User: The target is a GyrI-like domain-containing protein from Actinomycetota: MSERIPDDVAAMLIERDETQVMFLRTTDDPAKIGGLWERLEALVGLRGRKFFGAFDASTREYRVCVQVREDDDPSALGLESGTLPGGRYLRARLRGEPPEVYERIGPTFAALVKAARPDETRPSIEFYRHRDEIDLLLPVAESPAASHLANG

The starting design is a 73-residue minibinder: MYDFDDDDLEKMLKRFKKFLKKFKKFYKKNKDELTPEEKEEFEELIEKGENGKISFGLFRAMYYLYMRVLRRR

Predicted starting complex, target first:
Amino acid sequence: MSERIPDDVAAMLIERDETQVMFLRTTDDPAKIGGLWERLEALVGLRGRKFFGAFDASTREYRVCVQVREDDDPSALGLESGTLPGGRYLRARLRGEPPEVYERIGPTFAALVKAARPDETRPSIEFYRHRDEIDLLLPVAESPAASHLANG
Amino acid sequence: MYDFDDDDLEKMLKRFKKFLKKFKKFYKKNKDELTPEEKEEFEELIEKGENGKISFGLFRAMYYLYMRVLRRR
């Protein structure tokens, strides 16, 4: 079967605002990424937090991110500060229980890349909404008619 | 809600404990067919899992290693 988006996973063009995050980073090495998630989660706790994975294909950097709240002090936690870029994304929403749902992340991104022209200047994003719901966000090139951004 | 709540954490913990048992059994069964690096990965992840901390990252890492070895069979 091809890498097309599964029929039960709706793909949708969305616009997102920039997100302020604090993060840890590593090279794209599966053996290191799990441990990095564990470190971040231990520092900030899971409850009441929004977690994002961000992969930059040009640098091969992976960031484990949590959205900053007003009372956070990233430097006190040993975390870097940064942003996840806003703009247009192709979203595929995965529904499923861990750990099996994680298997679908890679193939779904591969299908999204075939369905849309990626914007290689921004990272792809994994937004962990709940234990059983993950938004996969592929940055996509702006529409030629995207005049609302010019009014910005 | 877009946040992890107590129900999410409870269900996650139950699934994690169940998978950890399966993961350890799989390691013992397949140990002789693993590279030295893979053995080290399994043993590190098992040690972390047995410390009782719940982590999506740990769960994800365990599952990817499990599936990588399983698909090779």

How does it sit on the target?

Expert: All structures and binding effects here come from computation, not experiment. The binder's third helix lies against the target's Pro98, Pro99 and Tyr102, with polar links to Glu41, Glu103, Glu126 and Tyr128. Its first helix runs past the target's Leu46, Arg131 and Glu100, while its N-terminal loop reaches Arg129 and His130.

User: The first variant combines L58R and F59Y. The binder's Leu58 has no lasting target contact, and Phe59 rests on the target's Pro98 and Pro99. What happens?

Expert: It is predicted to bind worse, and the starting design remains the running best. No reliable pose emerges, so there are no new contacts to interpret. A hydroxyl near the prolines or the added charge could be responsible, but the two cannot be separated.

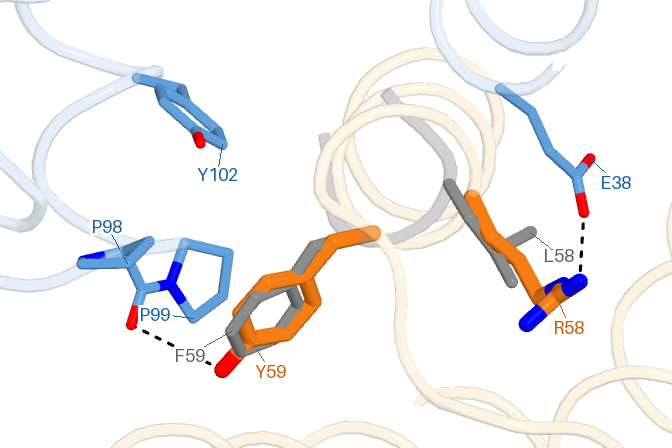
L58R and F59Y near the target's Glu38, Pro98, Pro99 and Tyr102, with old side chains gray, new ones orange and target residues blue. In every panel, a dashed line is a polar contact in that particular model; the discussion ignores those that don't recur across predictions.

User: What about F59L alone, replacing that same ring against the two prolines?

Expert: The modelled interaction gets stronger, and this becomes the running best. Leu59 still touches both prolines, and the binder's Arg60 now lies against the target's Tyr128. A smaller hydrophobic side chain may let the helix settle more comfortably.

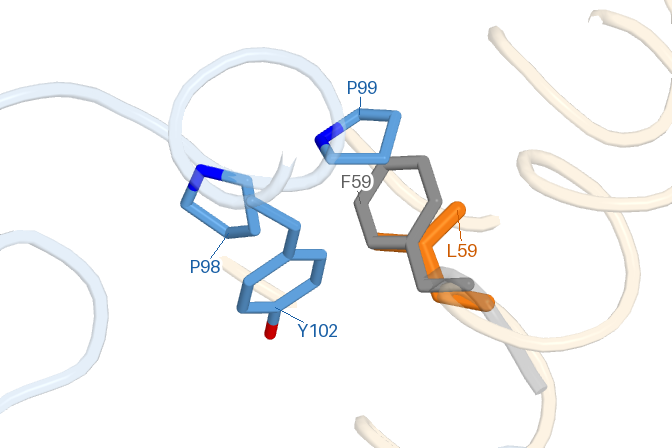
F59L beside the target's Pro98, Pro99 and Tyr102.

User: E50D shortens a glutamate in the binder's second helix that makes no steady contact with the target. Does it matter?

Expert: Predicted binding is essentially unchanged, so the swap is not kept. Asp50 also stays clear of the target and carries the same charge, which probably explains the indifference.

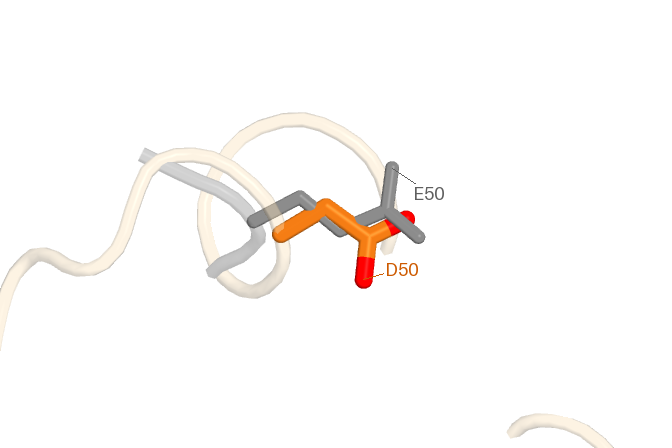
E50D, with no target residue near enough to be drawn.

User: Next are D3H and F4W in the binder's N-terminal loop. Asp3 makes a backbone hydrogen bond to the target's His130, and Phe4 leans on His130 and Arg131.

Expert: Together they are predicted to improve binding, and both join the running best. His3 keeps the backbone bond and adds contact with the target's Gly48. Trp4 extends to the target's Leu46, pairs backbone to backbone with Gly48, and hydrogen-bonds to the backbone of Tyr128. Tryptophan offers a broader ring and an NH donor, which plausibly help anchor the loop, though neither swap is tested alone.

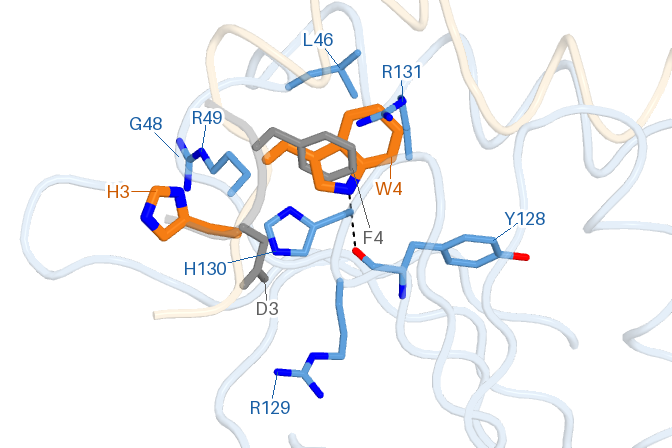
D3H and F4W among the target's Leu46, Gly48, Tyr128, His130 and Arg131.

User: How does F56M fare? The binder's Phe56, at the start of the third helix, touches the target's Trp37, Glu41, Leu46, Phe51 and Tyr128.

Expert: This swap is computed to be unfavorable and is dropped. Met56 keeps Trp37, Tyr128 and a backbone bond to Glu41, and reaches the target's Tyr102, but loses Leu46 and Phe51. A thin, flexible chain probably fills this largely aromatic pocket less well than a ring.

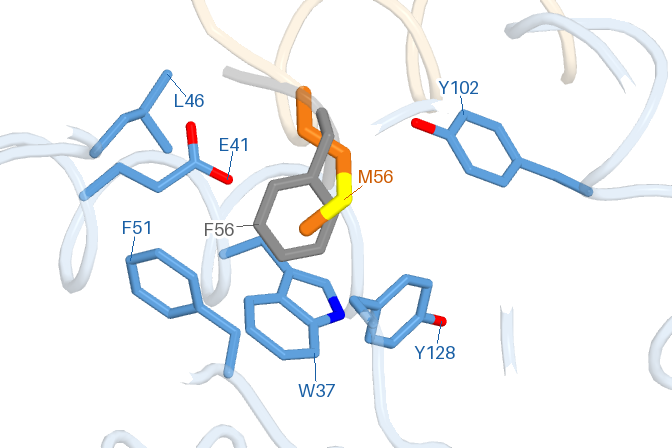
F56M among the target's Trp37, Glu41, Leu46, Phe51, Tyr102 and Tyr128.

User: D7G and L9A both fall in the binder's first helix. Asp7 forms a salt bridge with the target's Arg131, and Leu9 sits against Leu46 and Arg47.

Expert: The variant is predicted to bind far worse and is set aside. It has no dependable pose. The swaps remove a charge and trim a hydrophobic side chain, and glycine tends to loosen helices, so several causes are possible.

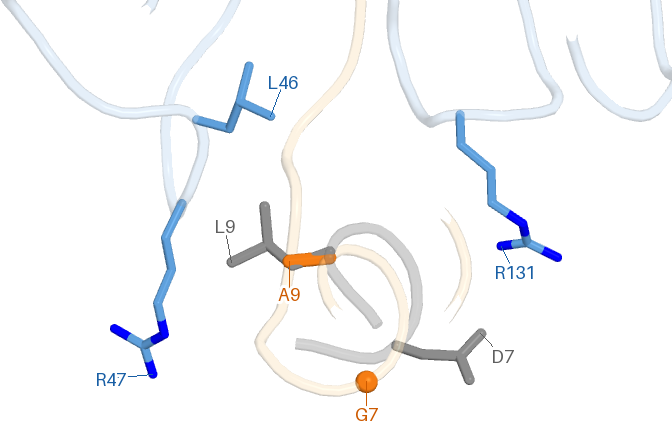
D7G and L9A laid onto the earlier design's pose, near the target's Leu46, Arg47 and Arg131.

User: What does R15D do? The binder's Arg15 forms salt bridges with the target's Glu97 and Glu100, and hydrogen-bonds to the backbone of Pro98.

Expert: The modelled interaction gets much weaker, so Arg15 stays. Asp15 loses those bonds and puts a negative charge near Glu97. It pairs with the target's Arg131, but the binder's Asp7 and Asp8 lose their own bridges to that residue. The likely cost is both repulsion and the loss of a well-matched cation.

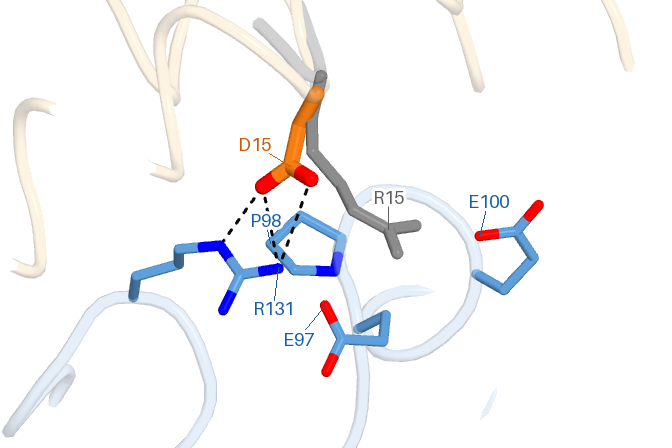
R15D near the target's Glu97, Pro98, Glu100 and Arg131.

User: Suppose that arginine gives way to a neutral residue, R15Q, along with S55P. The binder's Ser55, just before the third helix, touches the target's Glu38 and hydrogen-bonds to Glu41.

Expert: That pair is predicted to impair binding and is not kept. Gln15 retains only contact with the target's Pro98, and Pro55 merely grazes Glu41. Glutamine cannot form salt bridges and proline has no hydrogen-bond donor, so either loss could contribute.

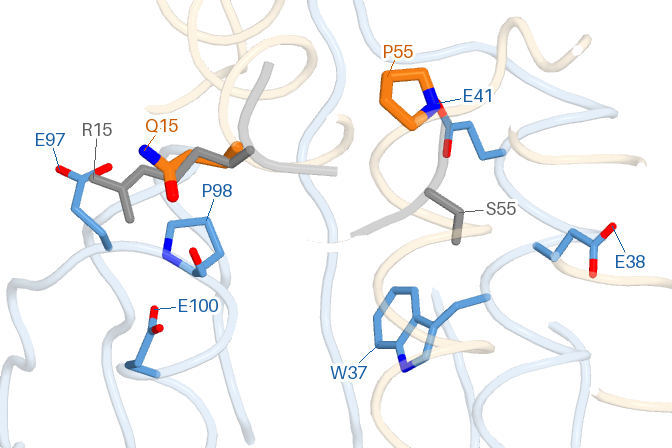
R15Q and S55P with the target's Glu38, Glu41, Glu97, Pro98 and Glu100.

User: And R60M? The binder's Arg60 lies against the target's Tyr102, hydrogen-bonds to Tyr62 and Tyr128, and forms a salt bridge with Glu126.

Expert: Binding is predicted to be worse, leaving the running best as it is. Met60 touches the target's Trp37, Tyr102 and Tyr128 but makes none of the polar bonds. Hydrophobic contact apparently cannot replace what arginine's tip supplies here.

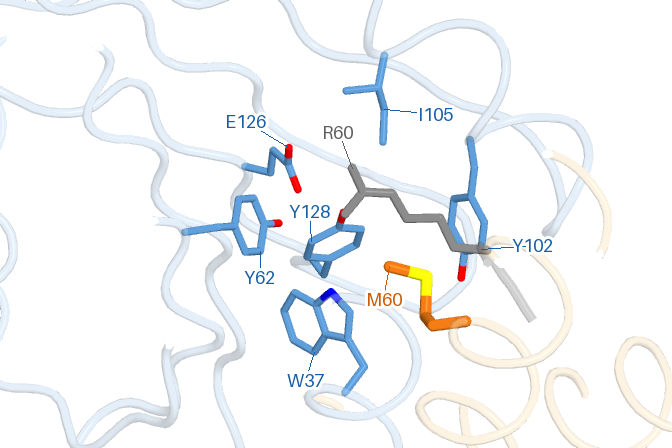
R60M among the target's Trp37, Tyr62, Tyr102, Glu126 and Tyr128.

User: Now E41F with Y63P. The binder's own Glu41, in the second helix, touches the target's Ala31. The binder's Tyr63 covers the target's Pro99, Glu100 and Glu103, and hydrogen-bonds to Glu103.

Expert: The combination is computed to be unfavorable and is discarded. The pose shifts, with Phe41 meeting the target's Pro30 and Ala31, and Pro63 meeting Tyr102 and Ile105. The binder's His3 and Trp4 lose backbone bonds to the target. Proline may distort the third helix, although the effect of Phe41 is not isolated.

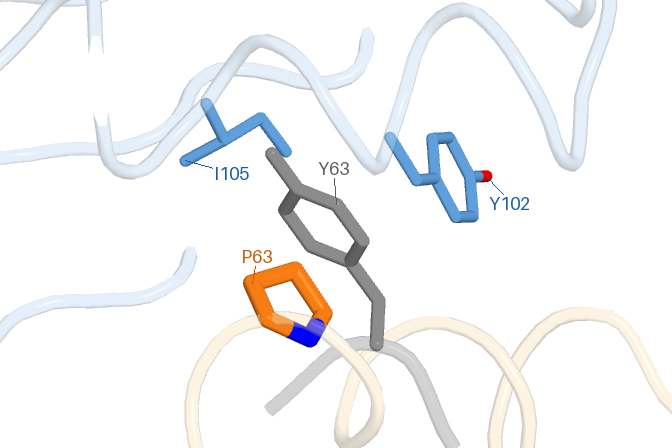
Y63P near the target's Tyr102 and Ile105, with the old binder laid onto the new pose.

User: What about F56Y with Y63V? The binder's Phe56 occupies the pocket by the target's Trp37 and Phe51, while Tyr63 spans Pro99, Glu100 and Glu103.

Expert: Predicted binding is far worse, and neither swap is carried forward. The variant cannot be placed with confidence. A hydroxyl might crowd the pocket, and valine is short and ill suited to helices, but both explanations are tentative.

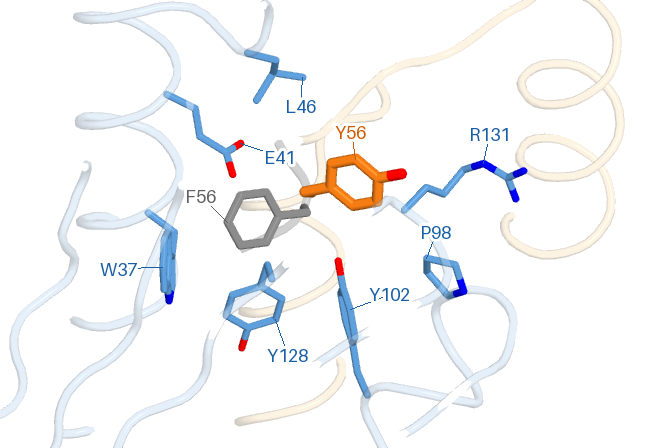
F56Y near the target's Trp37, Glu41, Leu46, Tyr102 and Tyr128.

User: Y63Q changes only that tyrosine, with its hydrogen bond to the target's Glu103. What is the result?

Expert: The modelled interaction weakens, so Tyr63 remains. Gln63 still touches the target's Pro99 and Glu103, but loses Glu100 and the hydrogen bond. This suggests that tyrosine's breadth and reach matter, and that polarity alone is not enough.

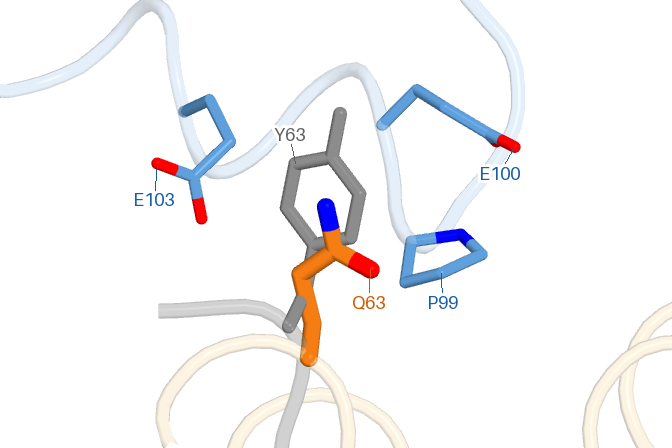
Y63Q beside the target's Pro99, Glu100 and Glu103.

User: Consider M12L with M67K. The binder's Met12 rests against the target's Pro98 and Arg131, and Met67, in the third helix, only brushes Glu103.

Expert: This variant is predicted to bind better and becomes the running best. Lys67 forms a salt bridge with Glu103, while Leu12 makes only light contact with the target's Leu46, Pro98 and Arg131. Elsewhere, the binder's Trp4 gains contact with the target's Phe51. The new charge pair is a plausible reason, but the credit belongs to the swaps jointly.

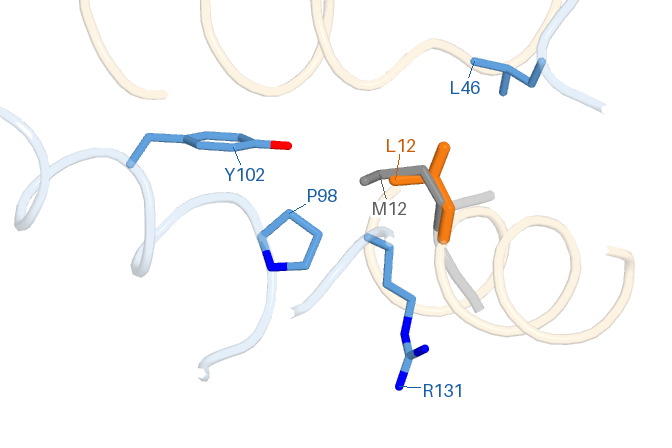
M12L near the target's Leu46, Pro98, Tyr102 and Arg131.

User: How do R15D and R60M behave together in this design? Here the binder's Arg15 touches the target's Glu97 and bonds to Glu100 and the Pro98 backbone. Arg60 lies against Tyr102 and hydrogen-bonds to Tyr128.

Expert: They are predicted to impair binding and are dropped. Asp15 again sits near Glu97 and pairs with the target's Arg131, which loses its bridges to the binder's Asp7 and Asp8. Met60 touches the target's Trp37, Tyr102 and Tyr128 without a hydrogen bond. The missing polar links probably matter, as they seemed to for each swap separately.

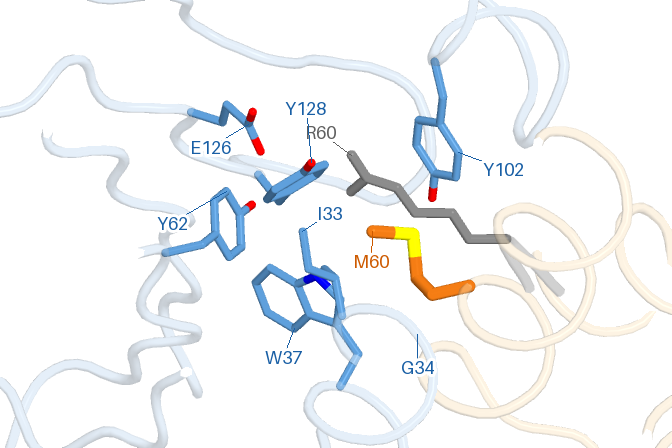
R60M among the target's Trp37, Tyr62, Tyr102, Glu126 and Tyr128.

User: What if R15D, replacing the partner of the target's Glu100, comes with L34M? The binder's Leu34 is a loop residue with no lasting target contact.

Expert: This is also computed to be unfavorable, and the running best stands. Met34 stays off the target, while Asp15 once more lies near Glu97 and takes over the bridge to Arg131. The charge reversal is the likelier cause, given its earlier result alone.

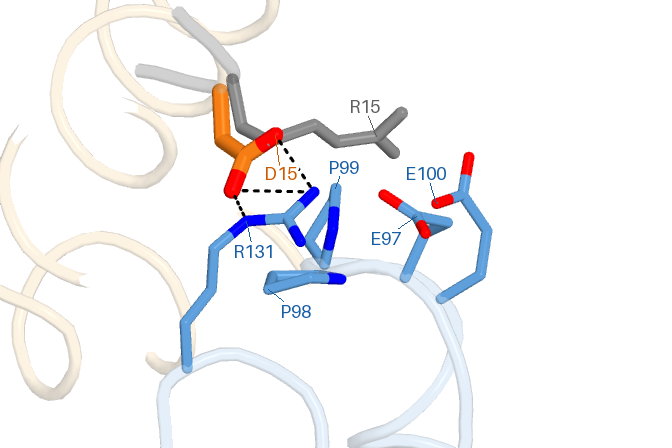
R15D near the target's Glu97, Pro98, Glu100 and Arg131.

User: And R60M by itself on the running best, where the arginine contacts the target's Tyr102 and Tyr128?

Expert: It is predicted to bind much worse and is not kept. Met60 touches the target's Trp37 and Tyr102, but the hydrogen bond to Tyr128 is gone, which again suggests a need for arginine's polar tip. The contacts do not explain why the penalty is larger alone than alongside R15D.

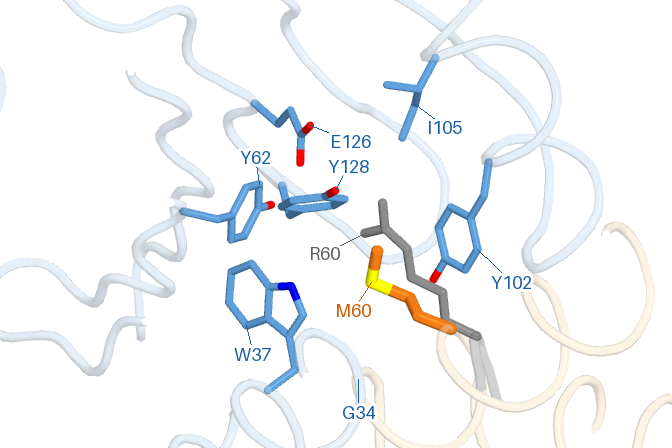
R60M with the target's Trp37, Tyr62, Tyr102, Glu126 and Tyr128.

User: What about K11D? The binder's Lys11 lies against the target's Arg131, putting two positive charges close together.

Expert: The modelled interaction gets weaker, so Lys11 is retained. Asp11 does form a salt bridge with Arg131, but it also approaches the target's negative Glu97. Meanwhile the binder's Asp7 loses its bridge to Arg131, and Arg15 trades Glu100 for Glu97. The swap seems to exchange one repulsion for another while competing for an arginine that already has partners.

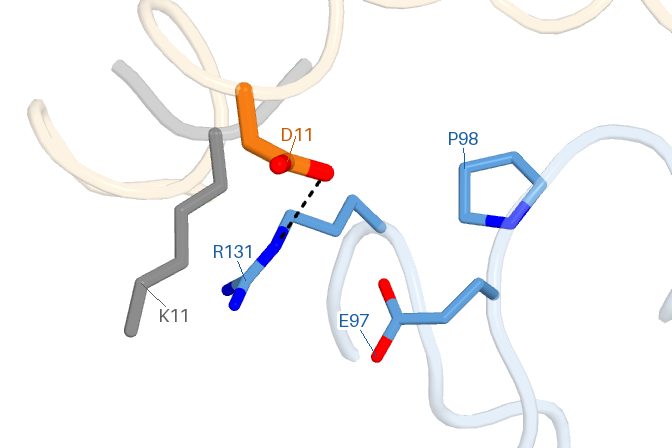
K11D near the target's Glu97, Pro98 and Arg131.

User: Which design comes out best overall?

Expert: The one carrying D3H, F4W, M12L, F59L and M67K. It is predicted to bind far better than the starting design, and its interface is modelled with confidence.

Its sequence is: MYHWDDDDLEKLLKRFKKFLKKFKKFYKKNKDELTPEEKEEFEELIEKGENGKISFGLLRAMYYLYKRVLRRR

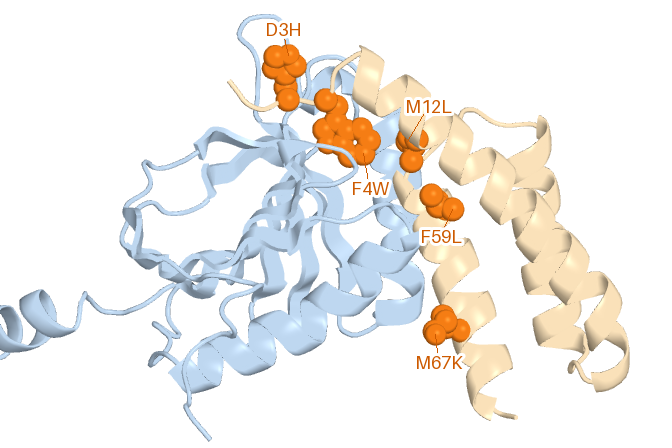
The whole final complex, with the target pale blue, the binder pale orange and the side chains that differ from the start as orange spheres.

User: So what does this target want from a binder?

Expert: The predictions favor hydrophobic anchors bordered by well-placed charges. In the binder's third helix, they favor Phe56 in the pocket lined by the target's Trp37, Leu46 and Phe51, and leucine over phenylalanine at position 59, against Pro98 and Pro99. They also favor Arg60 reaching the target's Tyr128, and Tyr63 covering Pro99 and bonding to Glu103.

In the binder's first helix, they favor a positive Arg15 facing the target's Glu97 and Glu100. The best design also keeps Asp7 and Asp8 at the target's Arg131, and Leu9 against Leu46. The binder's His3 and Trp4, fastening the loop beside the target's Gly48 and His130, are supported as a pair. So are Leu12 and Lys67, the latter bridging to the target's Glu103.

The predictions argue against aspartate at binder positions 11 and 15, methionine at 56 or 60, and giving up the tyrosine at 63. A new salt bridge is not expected to help much if it displaces existing ones or brings like charges together.